The surface covered by this 66-residue minibinder was a largely helical part of an RNA polymerase sigma-70 factor from Bacteroidota, where hydrophobic side chains lay among charged ones. Structures and effects alike came from structure prediction, and binding was never measured.

Target sequence: MEQPEKNIDKQLVSLLKQGNHLAFQQIYERHWEQLYQSVHNVLHDQALTEDVLHEVFTDLWWRRENWEIRNLKQYLARAVRNGALLKLRNNRWVSISPQFLTGLSTEPEVELDLDHRELSTVIETAINDLPERCRIIFQMSRFEHYSIPEIAQHFNISHRTVENQLHRALKYLKTILGAVIFQFILPL

Starting binder: MSFFNFAEYDDDDPELQRLALRMHLYFVRYLLVDVDGSGDSERRARYYLEQFDRVAAEIDRIRAAR

Here is the predicted structure of the unmutated complex.
């Protein structure tokens, strides 16, 4: 329903300007999939597409006091399109027509209210909350770059056991760090 | 065991703080890449680490120019 969704978006934008974290999360959840598909149709790369979307939503939050949005859906669509065009230019995607390059803006201005040291603390705390063996295996994989066979040899355990420990760590960390953009952007 | 120290990128310059945030967010994405042995997961992990390294190098370049 287009009209009910436009009314909801107006309410969410008003709440967002007031610093309402739930409104920001609802905007993200309502618009993410459509925006993702539109950018992915241009970039054909999951990591680049996620970059564009995360930067747009991060910018939406940090500039909430300094912008006026008449149509949230249209604003977000323009923002992700501009972000996608920048990614194509920087990654040497020569098949994109010049009309996608028109309207590229200067770098987005982002006002940082948050200390990235808080992000570091959240990361370290979440990793340290892992059970000891699970934490050591995760650290060997991600910080020391050991392969699953190398970790398995180190502990004299099966590759499957190493994989299970890594999946356990990822499940926990995705719960904590998967929302880190929102926690880092939205100071408590 | 030696771990990456995010505090090494602590700087009051707003430009460096924005870059440090991007760097940390790339690292979070890297940490969360699935362990499924697929080439797609490996490509994503490599991409995120490459972006982390690119941003870290840019921070170092800016600091060296000052």
């Amino acid at each position: 329903m287009e009209q009910p969704e436009k009314n909801i978006d107006k309410q969410l934008v008003s709440l967002l300007k007031q610093g309402n974290h739930l409104a920001f999360q609802q905007i993200y959840e309502r618009h993410w999939e459509q925006l993702y598909q539109s950018v992915h149709n241009v970039l054909h790369d999951q990591a680049l597409t996620e970059d564009v979307l995360h930067e747009v939503f991060t910018d939406l939050w940090w500039r909430r006091e300094n912008w006026e949005i008449r149509n949230l859906k249209q604003y977000l669509a323009r923002a992700v399109r501009n972000g996608a065009l920048l990614k194509l230019r920087n990654n040497r995607w020569v098949s994109i027509s010049p009309q996608f390059l028109t309207g590229l803006s200067t770098e987005p201005e982002v006002e940082l209210d948050l200390d990235h040291r808080e992000l570091s603390t959240v990361i370290e705390t979440a990793i340290n909350d892992l059970p000891e063996r699970c934490r050591i295996i995760f650290q060997m994989s991600r910080f020391e770059h050991y392969s699953i066979p190398e970790i398995a040899q180190h502990f004299n355990i099966s590759h499957r056991t190493v994989e299970n420990q890594l999946h356990r760590a990822l499940k926990y960390l995705k719960t904590i760090l998967g929302a880190v953009i929102f926690q880092f952007i939205l100071p408590l | 065991m030696s771990f990456f120290n995010f505090a090494e990128y602590d700087d009051d310059d707003p430009e460096l703080q924005r870059l440090a945030l991007r760097m940390h967010l790339y690292f979070v994405r890297y940490l969360l890449v699935d362990v499924d042995g697929s080439g797609d997961s490996e490509r994503r992990a490599r991409y995120y680490l490459e972006q982390f390294d690119r941003v870290a190098a840019e921070i170092d370049r800016i600091r060296a120019a000052r």

At the start, the binder's second helix made most of the contacts, including those with the target's His116, Leu119, Ile123 and Phe143. Each mutant was compared with the parent sequence, meaning the best design up to that point. All mutations were in the binder, and residues numbered above 66 belong to the target.

The mutant Q17F, L25M, V28I was predicted to be harmful. In the parent sequence, the binder's Leu25 and Val28 lay against the target's Leu119 and Ile123, while Gln17 only grazed His116. The mutant could not be placed reliably, so whether its altered shape caused crowding remained unclear.

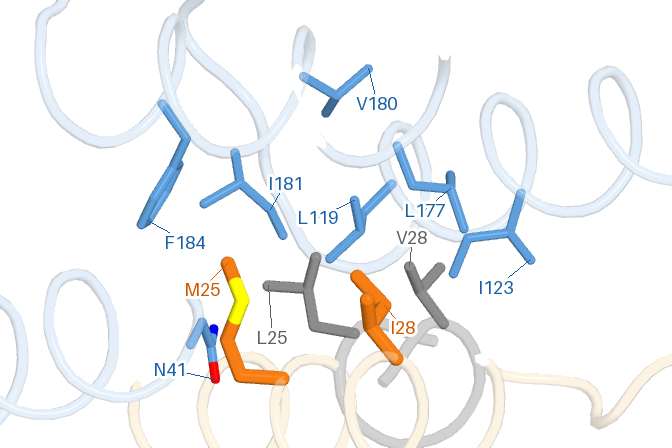
V28I and L25M near the target's Leu119, Ile123 and Phe184, with old side chains in gray, new ones in orange and target residues in blue. The close-ups each come from a single predicted structure, whose polar contacts are dashed; the discussion ignores those that don't recur across predictions.

H24L with R29F was predicted to be helpful and became the parent sequence. The binder's Leu24 gave up the histidine's hydrogen bond to Ser120 but packed against His116, Leu119, Ser120 and Ile123. Arg29 had formed a salt bridge with the target's Asp51 and a hydrogen bond with its His54. As the binder shifted, Phe29 met Ile96, Leu101 and Ile181 instead. Burying hydrophobic surface probably outweighed the lost polar bonds, though neither mutation was tested alone.

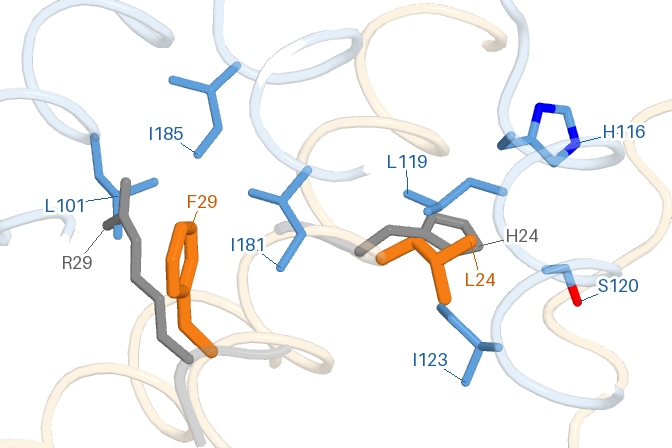
H24L and R29F with the target's Leu101, His116, Leu119, Ile123 and Ile181.

For L21M with L32M, the prediction was harmful. The binder moved, and Met21 kept His116 and gained Leu119 but lost Leu112 and Phe184. Met32 retained Lys174 and Leu177 without reaching Leu173. Branched leucine may have filled these sites better than flexible methionine.

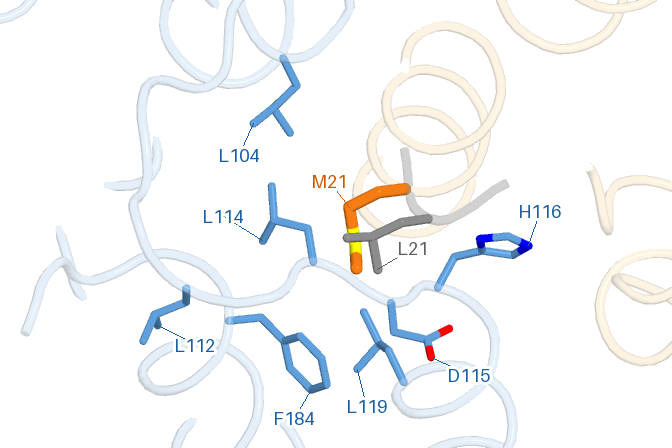
L21M among the target's Leu112, His116, Leu119 and Phe184.

F3M with D10F was predicted to be harmless, with no real gain, and was not kept. The binder's Met3 touched Phe143 as phenylalanine had. Phe10 lay against His116, Arg117 and Ser120, where aspartate had held no lasting contact. Leu24 meanwhile lost Ser120 and Ile123, possibly offsetting the new packing.

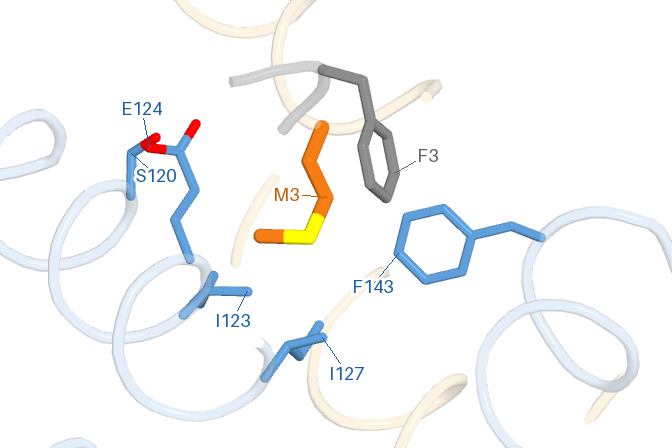
F3M near the target's Ile123 and Phe143, with the old binder superimposed on the new pose.

Combining F3K, R22Y, Y47W and L49G was predicted to be harmful. The binder's Lys3 lost Phe143, and Gly49 lost a marginal contact with His145. In a shifted pose, Tyr22 left Ser105 for the target's Glu50 and Asp51, while Trp47, replacing a tyrosine that brushed Pro98 and Thr102, reached the target's Trp32, Glu33 and Tyr36. These gains apparently did not make up for losses that included Leu24 against Ile123 and Leu25 against Leu119.

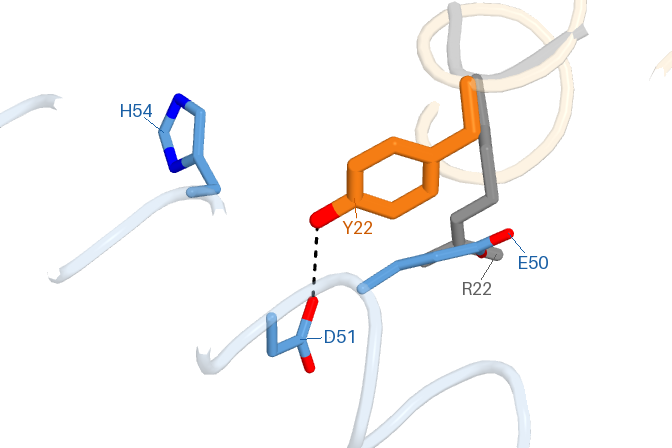
R22Y beside the target's Glu50, Asp51 and His54, with the old binder superimposed on the new pose.

The mutant D10F, Q17S, A20T was predicted to be helpful, and all three mutations were carried forward. Phe10 again covered His116, Arg117 and Ser120. Ser17, like glutamine, stayed at the margin, and Thr20 touched His116 as alanine had. In the binder's loop, Asp11 gained a backbone hydrogen bond to His116 and Asp12 a salt bridge with Arg117. Since D10F had brought no net gain alongside F3M, any benefit from it seemed to depend on its partners.

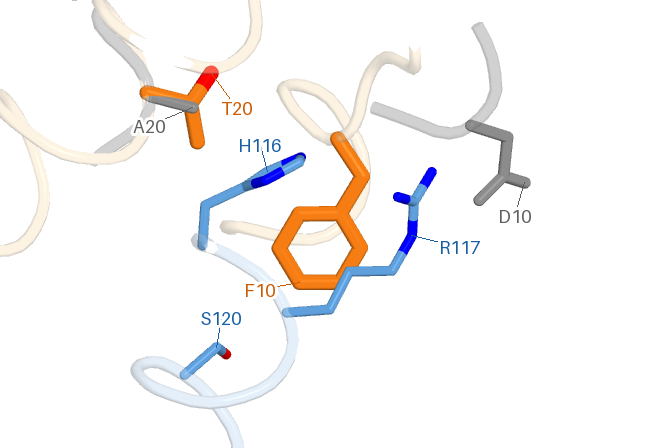
D10F and A20T at the target's His116, Arg117 and Ser120, with the old binder superimposed on the new pose.

A harmful effect was predicted for F10D, T20A and L24S together. The binder's Asp10 formed a salt bridge with Arg117, and Asp10, Ala20 and Ser24 all hydrogen-bonded to His116. However, position 24 stopped packing against Leu119 and Ser120, Leu21 lost Phe184, and Phe29 lost Ile181. The new polar bonds appeared to be a poor exchange for that packing.

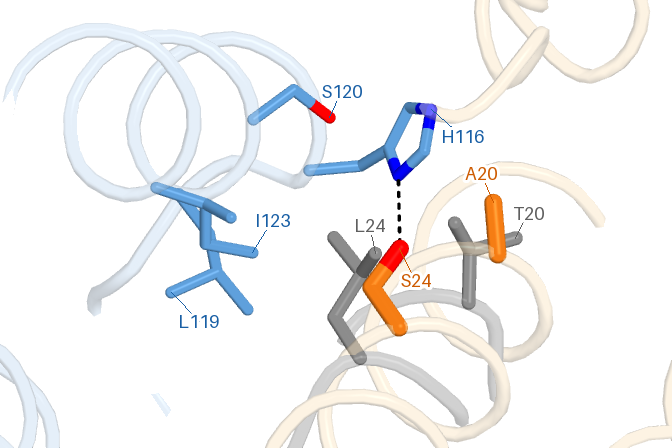
L24S and T20A near the target's His116, Leu119 and Ser120.

D11E, L21Q and F27Y were predicted to be very harmful in combination. No dependable pose emerged. The binder's Asp11 had bonded to His116 through the backbone, Leu21 had touched Leu112, His116, Leu119 and Phe184, and Phe27 had rested on Phe143. Adding polar groups at the latter two, mostly hydrophobic, sites was a plausible cause.

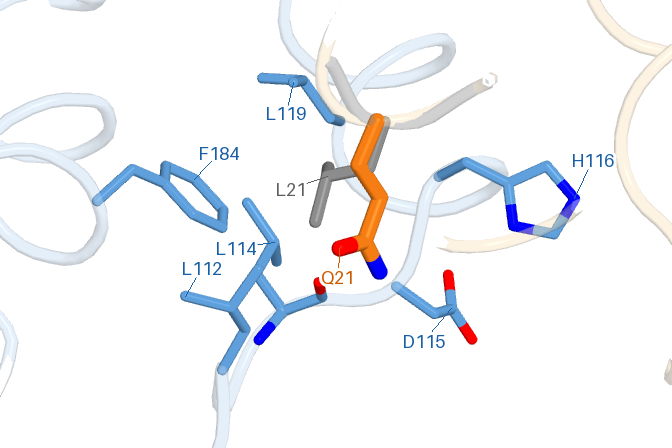
L21Q near the target's Leu112, Leu119 and Phe184, with the mutant superimposed on the earlier design's pose.

The pair F3W and F27S was predicted to be strongly harmful. The binder's Trp3 still reached Phe143, but Ser27 lost that contact and only brushed Ile123, and Leu25 came away from Phe184. Replacing a ring with a small polar side chain probably left a gap that tryptophan could not fill.

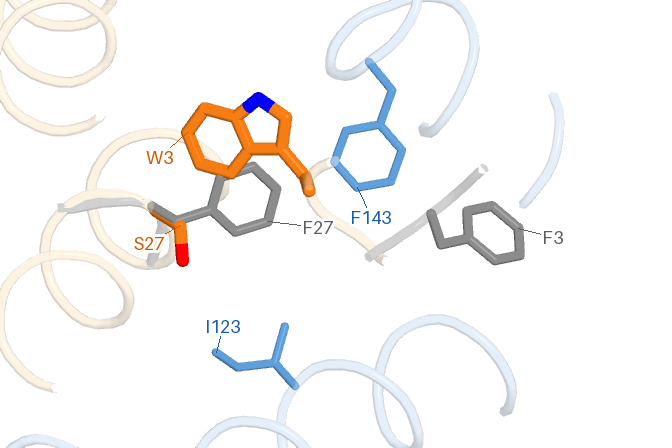
F3W and F27S with the target's Ile123 and Phe143, the old binder superimposed on the new pose.

Together, F3M, F4S, E8A and S41A were predicted to be helpful, giving a new parent sequence. The binder's Met3 now spread across Ser120, Ile123, Glu124 and Phe143, where phenylalanine had met only Phe143. Ser4 gave up a faint contact with Phe143, and positions 8 and 41 stayed clear of the target. Methionine had not reached so far in the earlier F3M mutant, so the smaller neighbor at position 4, or another intervening change, may have let it settle.

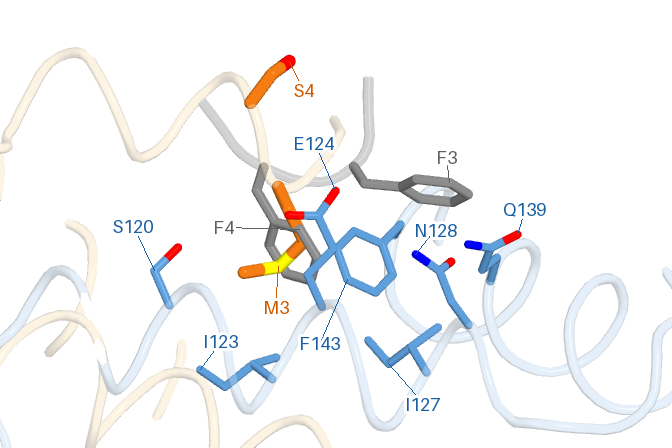
F3M and F4S near the target's Ser120, Ile123, Glu124 and Phe143.

For S2P, T20A and L24S, the predicted effect was very harmful. The binder's Pro2 lost a slight contact with Phe143, while Ala20 still touched His116. Ser24 kept only Leu119, and Asp11 lost its backbone hydrogen bond to His116. This again suggested that small side chains at 20 and 24 covered the site poorly, although proline may have added to the cost.

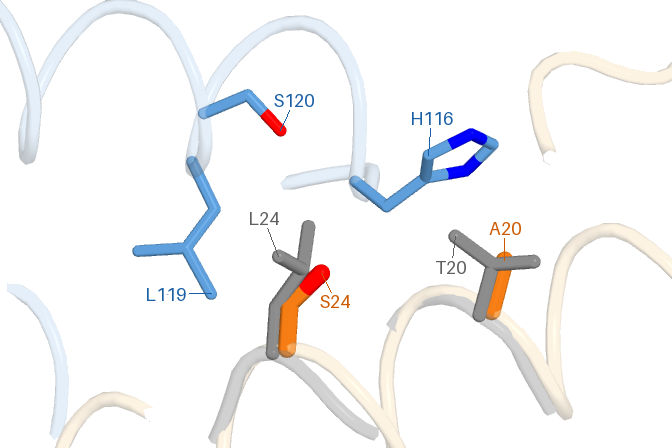
L24S and T20A beside the target's His116, Leu119 and Ser120.

The mutant D12E, L25N, L32V was predicted to be severely harmful. The binder's Glu12 preserved the salt bridge with Arg117, but the pose moved. Asn25 exchanged Leu119 and Phe184 for Ile185, Val32 kept Lys174 while losing Leu173 and Leu177, and Leu21 also lost Phe184. A polar amide and a shorter side chain seemed ill suited to these hydrophobic patches.

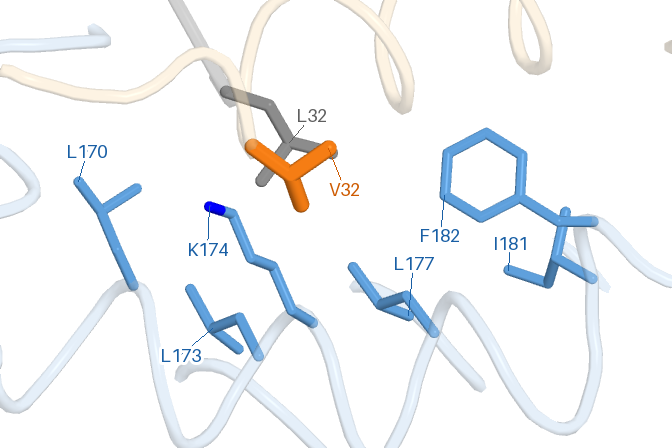
L32V near the target's Leu173, Lys174 and Leu177.

A8E, F10D and Y26F were jointly predicted to be harmful. The binder's position 8 remained away from the target, and Phe26 touched Leu101 as tyrosine had. Asp10 held none of phenylalanine's contacts, and the adjacent Asp11 and Asp12 lost their bonds to His116 and Arg117. The ring at position 10 may have been steadying this loop.

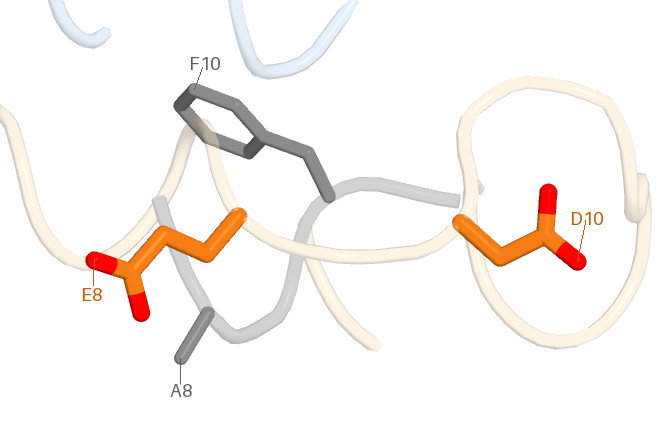
F10D and A8E, with the old binder superimposed on the new pose and no target residue close enough to draw.

N5D with D40E was predicted to be helpful and was adopted as the parent sequence. Neither binder position had a lasting contact with the target before or after, and Leu31 lost a backbone hydrogen bond to Arg142. The contacts did not explain the gain.

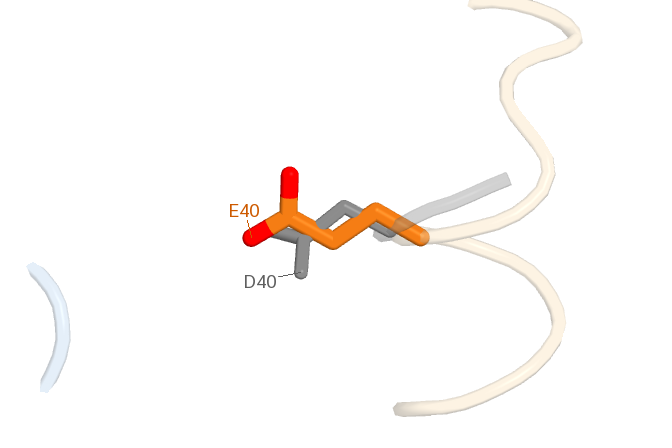
D40E, with no target residue close enough to draw.

The prediction for D12E, L31K and L32E was very harmful. The mutant had no trustworthy pose. The binder's Leu31 had nestled against Phe138, Arg142 and Phe143, and Leu32 against Trp93, Leu173, Lys174 and Leu177. Glutamate at 12 had earlier preserved the Arg117 salt bridge, so charges in these largely hydrophobic sites were the likelier problem.

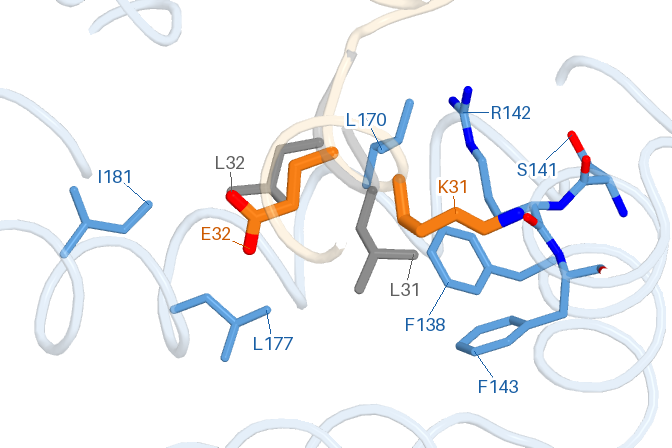
L31K and L32E near the target's Phe138, Arg142, Phe143 and Leu177, with the mutant superimposed on the earlier design's pose.

Restoring starting residues with M3F, S17Q and F29R was predicted to be highly harmful. The complex could not be modelled with confidence. The mutations removed the binder's broadly packed Met3, enlarged the marginal Ser17 and put a charge where Phe29 had met Ile96, Leu101 and Ile181. Losing that hydrophobic contact probably mattered, but its share could not be separated.

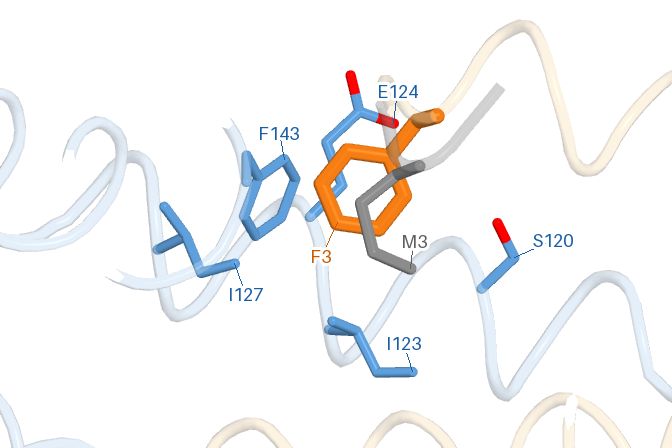
M3F near the target's Ser120, Ile123, Glu124 and Phe143.

The best design was the N5D, D40E mutant, which also carried F3M, F4S, E8A, D10F, Q17S, A20T, H24L, R29F and S41A. It was predicted to be far better than the start, with a confidently modelled interface.

Final binder: MSMSDFAAYFDDDPELSRLTLRMLLYFVFYLLVDVDGSGEAERRARYYLEQFDRVAAEIDRIRAAR

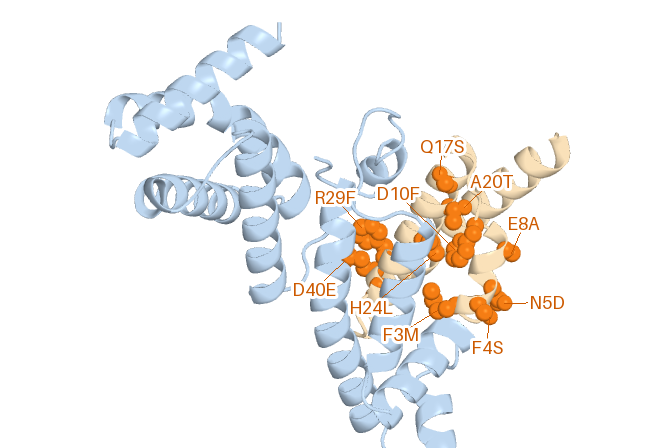
The final complex, with the target in pale blue, the binder in pale orange and side chains that differ from the start as orange spheres.

Although every mutant changed several positions at once, the predictions consistently favored a hydrophobic face on the binder's second helix. Leucines at 21, 24 and 25 covered the target's His116, Leu119 and Phe184, and Val28 met Ile123, Leu177 and Ile181. Phe27 and Leu31 held Phe143, Phe29 reached Ile96, Leu101 and Ile181, and Leu32 lay against Leu173 and Leu177. Flexible Met3 near Ile123, and Phe10 with Thr20 at His116, were favored in the right company.

Polar contacts in the best model came largely from the binder's loops, with Asp12 pairing with Arg117, Asp34 with Lys174, and backbone hydrogen bonds reaching His116, Arg142 and His167. The predictions argued against small, polar or charged replacements on the hydrophobic face, against methionine at 21 and 32 together, and against giving up packing to gain hydrogen bonds.